Antibody Fv designs against a gammaproteobacterial DUF7693 domain-containing protein

Target sequence: MPCVSSREAWQCLRDAALGILALDIVARLPDGQIEVHVDGWSLSLLLDGEGLACCTGCQSPDGRQADLEQWHRYGTNPVDHLSIWERDRIEQLLKPIPIPL

Starting Fv: VH: QVQLKESGPGLVAPSQSLSITCTVSGFSLTDNFVHWVRQPPGKGLEWLGMMLDSGSTGYNSALKSRLSISKDNSKSQVFLKMNSLQTDDTAMYYCASDYYDDYRGMDYWGQGTSVTVSS VL: DIVMTQSPSSLAMSVGQKVTMNCKSSQSLLSFKGDKNLLAWYQQKPGQSPKLLIYFASTRESGVPDRFIGSGSGTDFTLTISSVEAEDLADYFCQQDYPAPYTFGGGTKVEIK

This is the structural model for those sequences.
Amino acid sequence: MPCVSSREAWQCLRDAALGILALDIVARLPDGQIEVHVDGWSLSLLLDGEGLACCTGCQSPDGRQADLEQWHRYGTNPVDHLSIWERDRIEQLLKPIPIPL
Amino acid sequence: QVQLKESGPGLVAPSQSLSITCTVSGFSLTDNFVHWVRQPPGKGLEWLGMMLDSGSTGYNSALKSRLSISKDNSKSQVFLKMNSLQTDDTAMYYCASDYYDDYRGMDYWGQGTSVTVSS
Amino acid sequence: DIVMTQSPSSLAMSVGQKVTMNCKSSQSLLSFKGDKNLLAWYQQKPGQSPKLLIYFASTRESGVPDRFIGSGSGTDFTLTISSVEAEDLADYFCQQDYPAPYTFGGGTKVEIK
Repeated sequence: MPCVSSREAWQCLRDAALGILALDIVARLPDGQIEVHVDGWSLSLLLDGEGLACCTGCQSPDGRQADLEQWHRYGTNPVDHLSIWERDRIEQLLKPIPIPL
Repeated sequence: QVQLKESGPGLVAPSQSLSITCTVSGFSLTDNFVHWVRQPPGKGLEWLGMMLDSGSTGYNSALKSRLSISKDNSKSQVFLKMNSLQTDDTAMYYCASDYYDDYRGMDYWGQGTSVTVSS
Repeated sequence: DIVMTQSPSSLAMSVGQKVTMNCKSSQSLLSFKGDKNLLAWYQQKPGQSPKLLIYFASTRESGVPDRFIGSGSGTDFTLTISSVEAEDLADYFCQQDYPAPYTFGGGTKVEIK
């Protein structure tokens, strides 16, 4: 079965960065991964000390999947297609909400 | 050479639907965004919504229950539909292009099509 | 949604004078990396479609004369015409340029007296 292409996952993230699709944070994991939902997609995003590093895996609304192994074999992670502006926006959306006084 | 041209009905009765076609040339709808913007006579610009290269659509929050944007990539056409028109929907309606990788805003505009809502 | 507020609503200037108009956003338009403001300015001459003038708050679109100067950061932005010409008679709109939904300011009408 064909897996999710790097470009499909990139377009999903790009459309979220533009504010067209909502990005909902589902979980924050201790290893720096953040699980998100975007328009029926599920994606795992790795944040490190320099920002958004990669997408470690995803599932499309129709149940197709991909992870680092599939994308690494073909040389491109979905995050690598994001512009610096799109990465900036995704990183902003992933920031914790400040706690009010 | 990038061009956009709007084609619409001109006059529409209240409570009816508006359909406008934006025909584009000089770029592919799979590589560009198309925005819809309107301007009531003597007033400012109002963003209505957009069609992304991916096929995703976004809408003005106040109007989204009445708006629908679609496209036909093979015909190079983007369509705006607006339901339940009232007289204050009278405006010039524009389509405009936006090159997704530059973030420069709406760099090419159609000439606009005038829509009057009157009984 | 980000609200864009422009002032003044209109002004009249003689040729050669400096024109200044303001745009304020309800939220910061500065990118997370802090290096760009995601604001555009449009010029609309009588009877014409809008034309992109300035993007990233201060970068002139190709073919835009040097007299058009965009400045400001965060929530407060300014368009200046350093020495206005008769052809600059137009309405000027700011727009929050990223992310969607996009929003325009109410506009500033520049007239030549």

The site was largely helical and spanned two stretches of the target. Heavy-chain CDR-H1 and CDR-H2 faced Q11, R14, D15, L18 and I20, light-chain CDR-L1 faced W85, D88, E91, Q92 and K95, and both CDR3 loops reached across the two stretches. Numbering is sequential along each chain, and residues given without a chain name are the target's. All structures were computer models, and all effects on binding were predicted from them rather than measured.

1. The starting Fv, as the first working design, received light-chain S31N and F32Y in CDR-L1. The serine had rested against W85, and the phenylalanine against D88, Q92 and K95. Predicted binding was weaker, and both mutations were dropped. No reliable pose emerged to show which larger side chain was responsible.

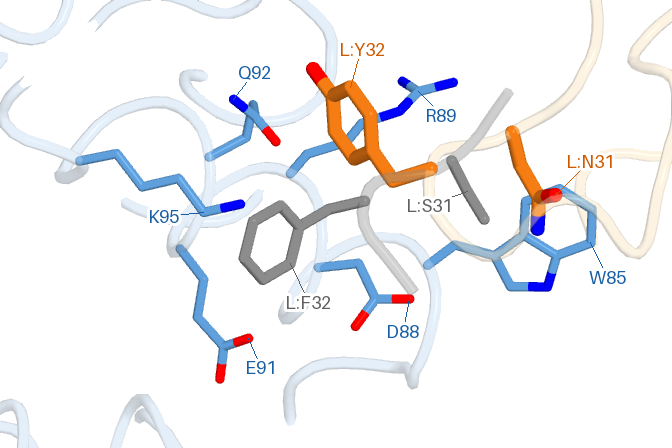
Light-chain S31N and F32Y near W85, D88 and Q92, with old side chains gray, new ones orange and target residues blue. Each close-up shows one of several predicted models, with close polar atoms joined by dashes; a bond that most other predictions lack is treated as absent in the text.

2. Heavy-chain S56V replaced a hydrogen-bond partner of D15, and light-chain P99Y replaced a proline that grazed A17, L18, G19 and R89. Computed binding went down sharply, and the pair was discarded. The complex could not be modelled with confidence, but valine lacks the hydroxyl for that bond, and losing proline may have reshaped CDR-L3.

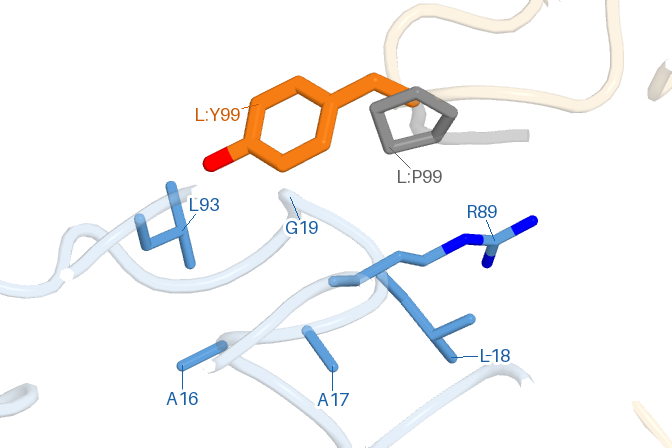
Light-chain P99Y beside A17, L18, G19 and R89.

3. Heavy-chain S54T was paired with light-chain G34L. The serine had touched Q11 and hydrogen-bonded to D15, while the glycine had no steady contact. The modelled interface improved, and this became the working design. The threonine gave up the D15 bond but lay against W10 and Q11, and the leucine reached I84 and W85. Both plausibly buried more nonpolar surface. Light-chain S31 also gained a hydrogen bond to D88.

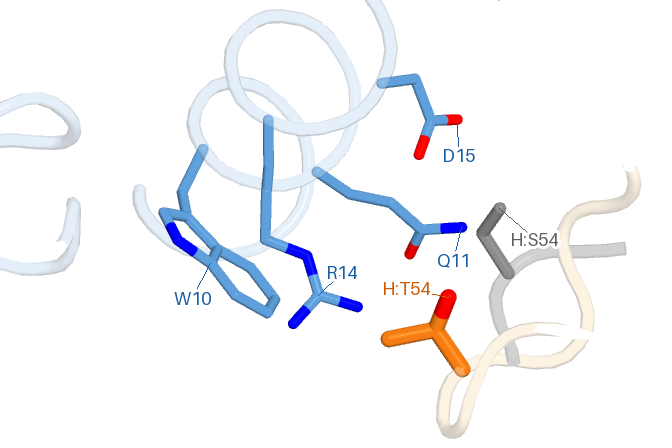
Heavy-chain S54T among W10, Q11, R14 and D15.

4. Heavy-chain T54Q changed the residue lying on W10 and Q11, and light-chain Y102S changed one that only brushed L18. This design was expected to be a much weaker binder and was not kept. Its placement was uncertain. Glutamine may have been too long for the spot, or the tyrosine may have supported CDR-L3.

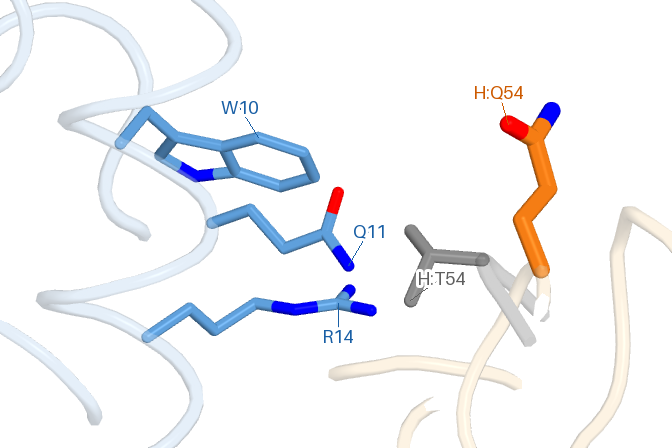
Heavy-chain T54Q laid onto the earlier pose, near W10, Q11 and R14.

5. Light-chain L34A shortened the side chain on I84 and W85. Light-chain Y98K replaced a tyrosine that hydrogen-bonded to D88 and leaned on R89. Predicted binding was far weaker, so the working design stood. There was no dependable pose. Alanine would probably have lost the leucine's hydrophobic contact, but the two effects could not be separated.

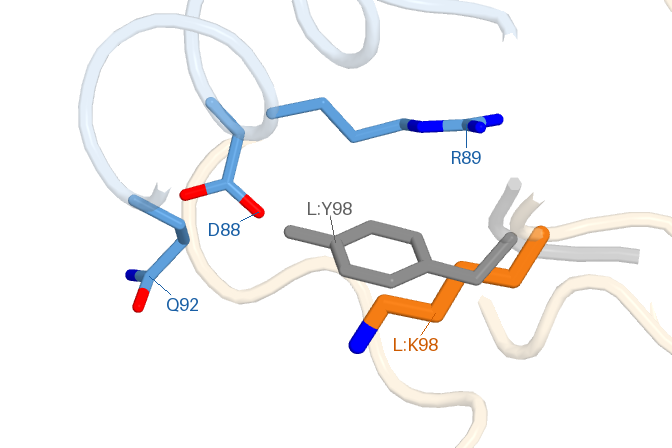
Light-chain Y98K near D88, R89 and Q92.

6. Heavy-chain L52G removed a side chain that covered L18 and I20. Light-chain S31D replaced the serine that touched W85 and bonded to D88. The modelled interface deteriorated badly, and neither mutation was retained. Although no pose could be trusted, glycine would likely have uncovered the hydrophobic patch, and aspartate could have repelled D88.

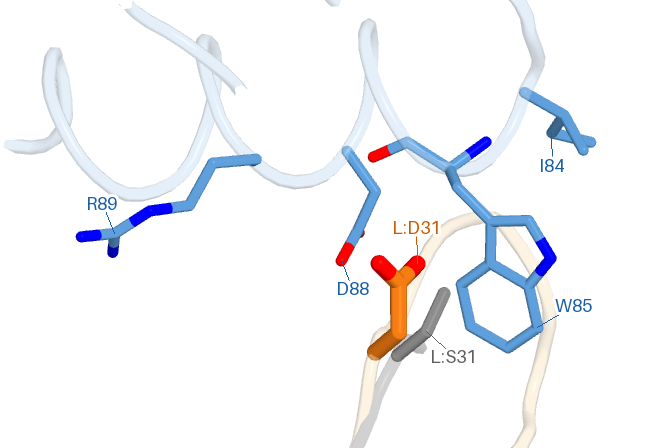
Light-chain S31D laid onto the earlier pose, near W85 and D88.

7. Heavy-chain Y103R was combined with light-chain F32Y. The CDR-H3 tyrosine had contacted W85 and hydrogen-bonded to E86, while the phenylalanine now only skimmed D88 and Q92. The design was predicted to bind more tightly and became the working design. The arginine stayed on W85, whose ring can accommodate a cation. The new tyrosine packed against D88 and formed hydrogen bonds to E91 and, through a backbone link, to D88. Either mutation could have helped, and light-chain F32Y was evidently not harmful in every setting.

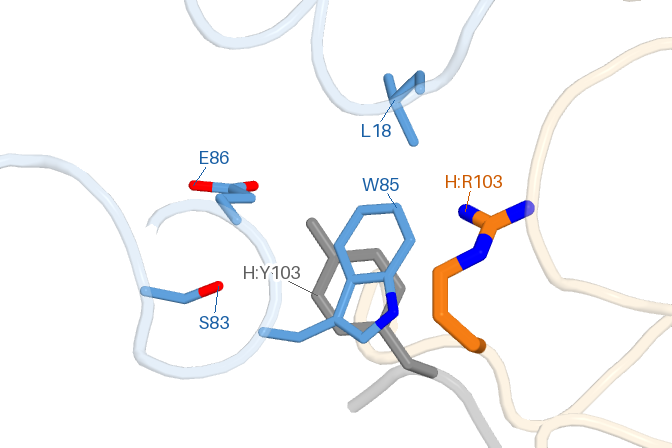
Heavy-chain Y103R near W85 and E86.

8. Heavy-chain F33Y and L52M altered two residues that shared L18, the first also touching R14 and the second I20. Computed binding fell steeply, and both were rejected. With no convincing pose, one could only infer that an added hydroxyl or a longer, flexible side chain disturbed a close hydrophobic fit.

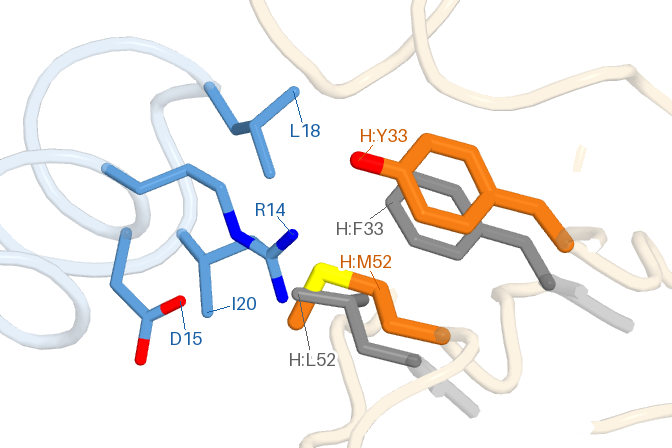
Heavy-chain F33Y and L52M around R14, L18 and I20.

9. Heavy-chain L52Y changed the leucine over L18 and I20. Light-chain Y98R changed the tyrosine that lay on R89 and now bonded to Q92. The design was predicted to bind far more weakly and was set aside. Its docking remained unresolved. The ring may have crowded the patch, or the arginine may have fitted poorly beside R89.

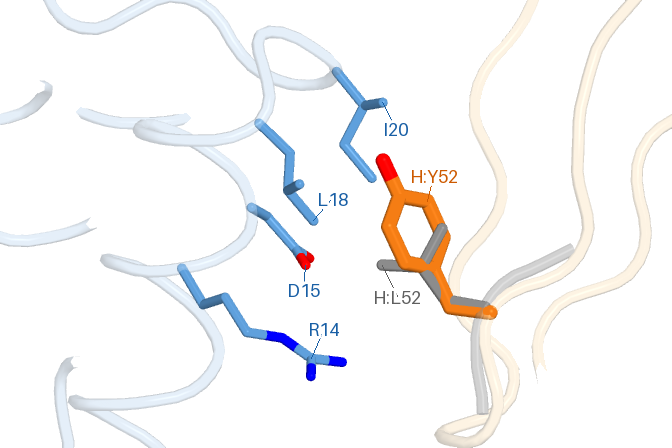
Heavy-chain L52Y laid onto the earlier pose, near L18 and I20.

10. Light-chain L38F replaced a leucine touching W85, and light-chain D97N neutralized a residue with no steady contact. Predicted binding was stronger, and both were carried forward. The phenylalanine also met W85, perhaps as a better aromatic partner. The asparagine made no lasting contact, though removing a negative charge may have suited this acidic stretch. Light-chain Y32 lost its D88 packing and E91 bond.

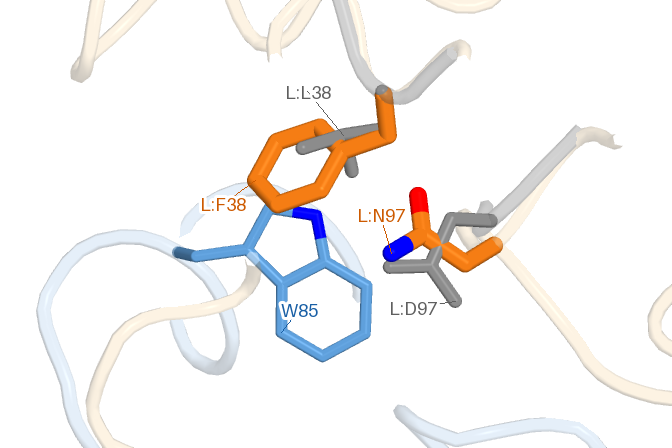
Light-chain L38F and D97N, with W85.

11. Heavy-chain N32Y and light-chain D35N changed two residues that had no steady contact with the target. Computed binding was essentially unchanged, and the working design stayed as it was. Neither replacement engaged the target, which probably explained the lack of effect.

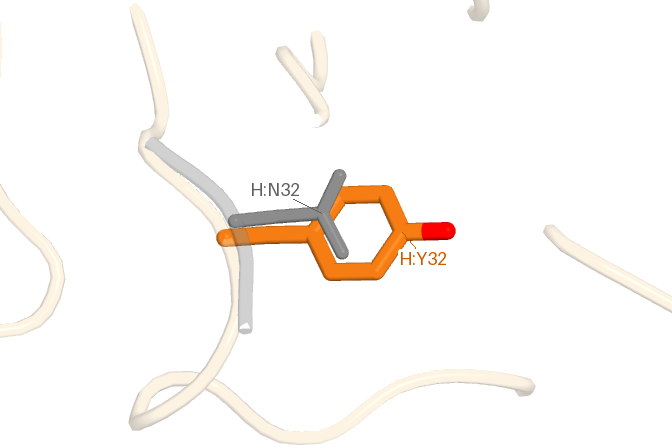
Heavy-chain N32Y, with no target residue close enough to draw.

12. Heavy-chain R104I was tried with light-chain D35N, again at positions without steady contacts. The modelled interface deteriorated, and the pair was dropped. Neither new residue engaged the target, but heavy-chain Y100 lost its contacts with L18 and E86, while heavy-chain D101 gained a backbone hydrogen bond with W85. Since the light-chain mutation had been tolerated in design 11, the isoleucine was the likelier cause, perhaps by shifting CDR-H3.

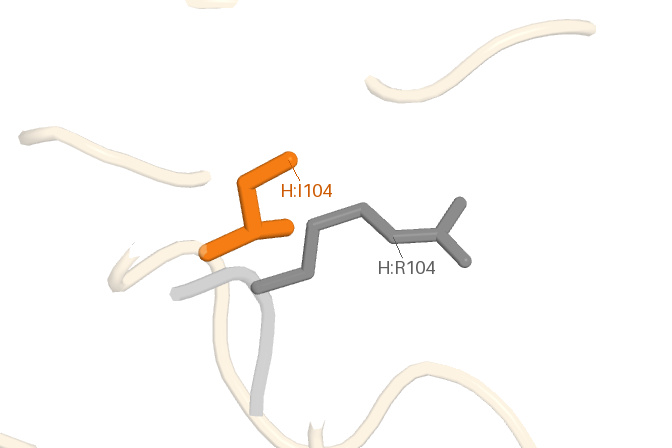
Heavy-chain R104I, with no target residue within drawing range.

13. Light-chain Y32F changed a residue with a backbone hydrogen bond to D88, and light-chain F38Y added a hydroxyl to the ring on W85. Predicted binding stayed about level, so neither was adopted. The phenylalanine kept the bond and lay against E91, Q92 and K95, whereas the tyrosine barely reached W85 and heavy-chain Y100 lost L18 and E86. Gains and losses may have cancelled.

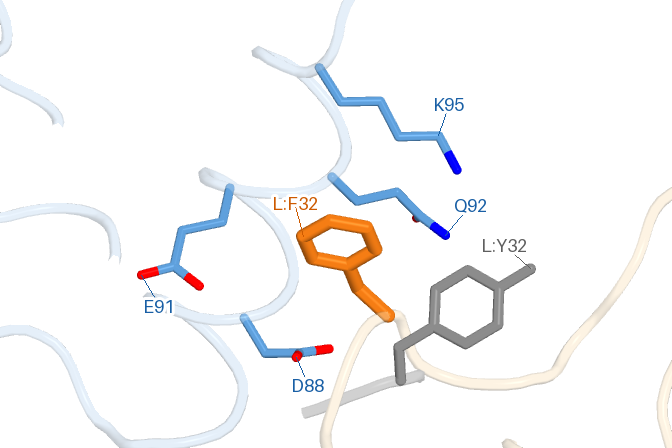
Light-chain Y32F near D88, E91, Q92 and K95, with the old binder laid onto the new pose.

14. Heavy-chain L52N replaced the leucine on L18 and I20. Heavy-chain Y100F removed the hydroxyl from a tyrosine that touched L18 and bonded to E86. A much weaker binder was expected, and the working design was retained. The asparagine turned to hydrogen-bond with D15, and the phenylalanine had no steady contact. New polar bonds apparently could not make up for the lost packing and E86 bond.

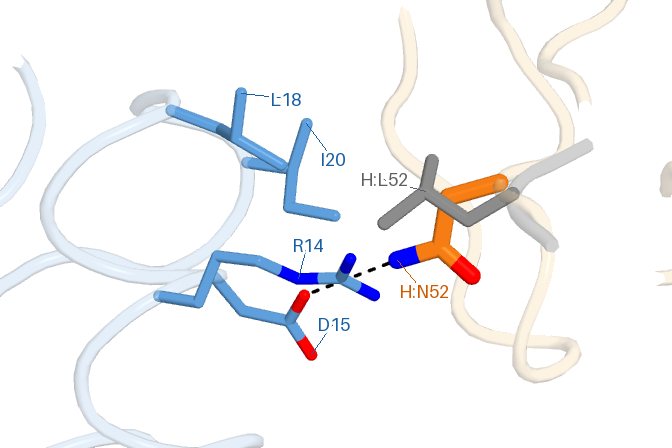
Heavy-chain L52N among R14, D15, L18 and I20.

15. Heavy-chain Y100F, at the residue bridging L18 and E86, was paired with light-chain K33I. The lysine had touched I84 and D88, with a backbone hydrogen bond to D88 and a salt bridge to E91. Computed binding went down a long way, and both were discarded. The phenylalanine again disengaged, and the isoleucine kept only its packing against D88. Losing polar anchors to the acidic residues was the likely cost.

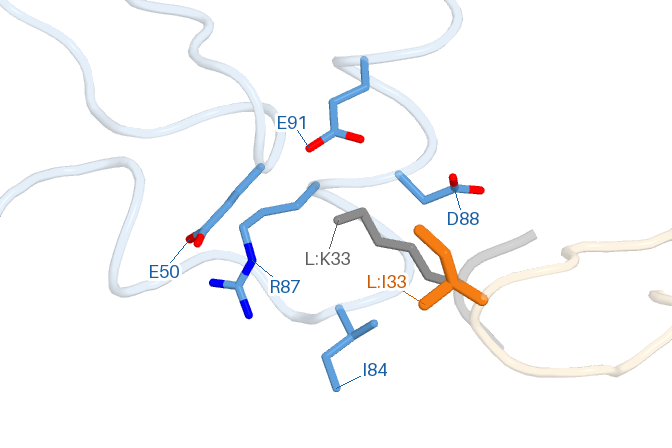
Light-chain K33I near I84, D88 and E91.

16. Light-chain Y32E and F38L replaced two aromatics, the first backbone-bonded to D88 and the second resting on W85. Predicted binding was weaker, and the design was not taken further. The glutamate kept the bond but brought negative charge near D88, while the leucine lost steady contact with W85. Either could have hurt, and heavy-chain Y100 also let go of L18 and E86.

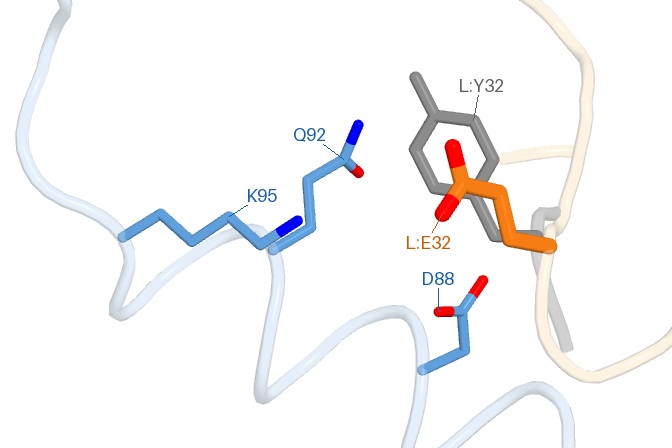
Light-chain Y32E near D88, Q92 and K95.

17. Light-chain S31T replaced the serine bonded to D88. Light-chain Y98K replaced the tyrosine that touched W85 and R89 and bonded to Q92. Computed binding went up, and both were kept. The threonine only grazed the target. The lysine retained the R89 packing and Q92 bond despite the like charge of R89, and light-chain Y32 settled against E91, Q92 and K95. That repacking may have helped, though the contacts did not fully explain the gain. In hindsight, light-chain L34A or the different background probably accounted for design 5.

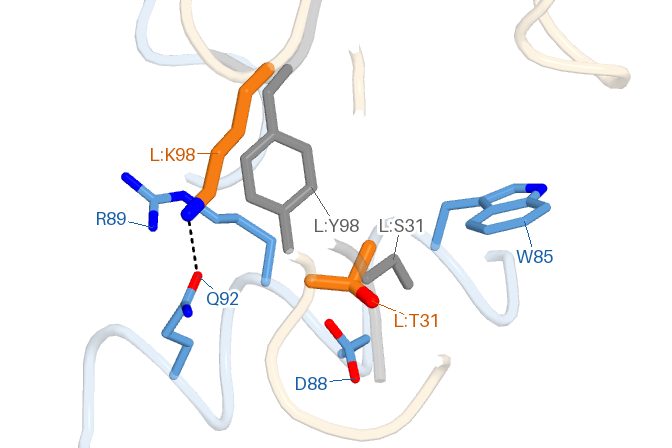
Light-chain S31T and Y98K near W85, D88, R89 and Q92.

Design 17 was the best overall, with a confidently modelled interface and far stronger predicted binding than the start. It carried heavy-chain S54T and Y103R and light-chain S31T, F32Y, G34L, L38F, D97N and Y98K.

Final Fv: VH: QVQLKESGPGLVAPSQSLSITCTVSGFSLTDNFVHWVRQPPGKGLEWLGMMLDTGSTGYNSALKSRLSISKDNSKSQVFLKMNSLQTDDTAMYYCASDYYDDRRGMDYWGQGTSVTVSS VL: DIVMTQSPSSLAMSVGQKVTMNCKSSQSLLTYKLDKNFLAWYQQKPGQSPKLLIYFASTRESGVPDRFIGSGSGTDFTLTISSVEAEDLADYFCQQNKPAPYTFGGGTKVEIK

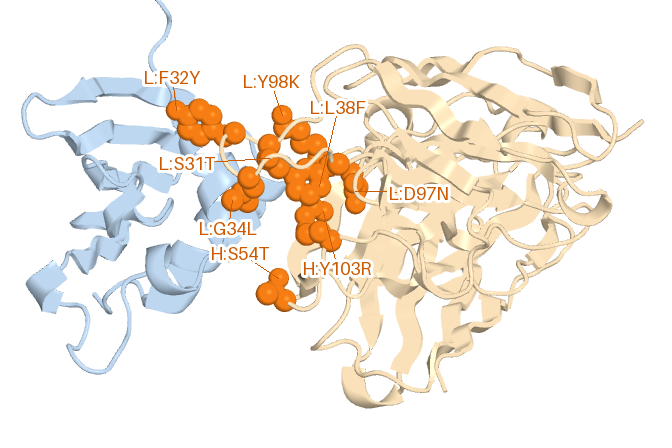
The final complex, with the target pale blue, the binder pale orange and side chains differing from the start as orange spheres.

Because mutations came in pairs, single-position preferences remained inferences. On the first stretch, the predictions favored hydrophobic cover of L18 and I20 by heavy-chain F33 and L52, with compact heavy-chain T54 on W10 and Q11. Polar support came from heavy-chain D53 to R14, heavy-chain S56 to D15, and a backbone bond between light-chain A100 and L18. Heavy-chain Y100 linked L18 to E86, apparently through its ring and hydroxyl.

On the second stretch, they favored surrounding W85 with bulky groups, notably light-chain L34 and F38 and heavy-chain R103. They also favored an aromatic at light-chain 32, light-chain K33 paired with E91, and a hydrogen-bond partner for Q92 at light-chain 98. Predicted binding was weaker in every design that replaced heavy-chain L52 or Y100, shortened light-chain L34, removed the charge of light-chain K33, or put an acid at light-chain 31 or 32 near D88.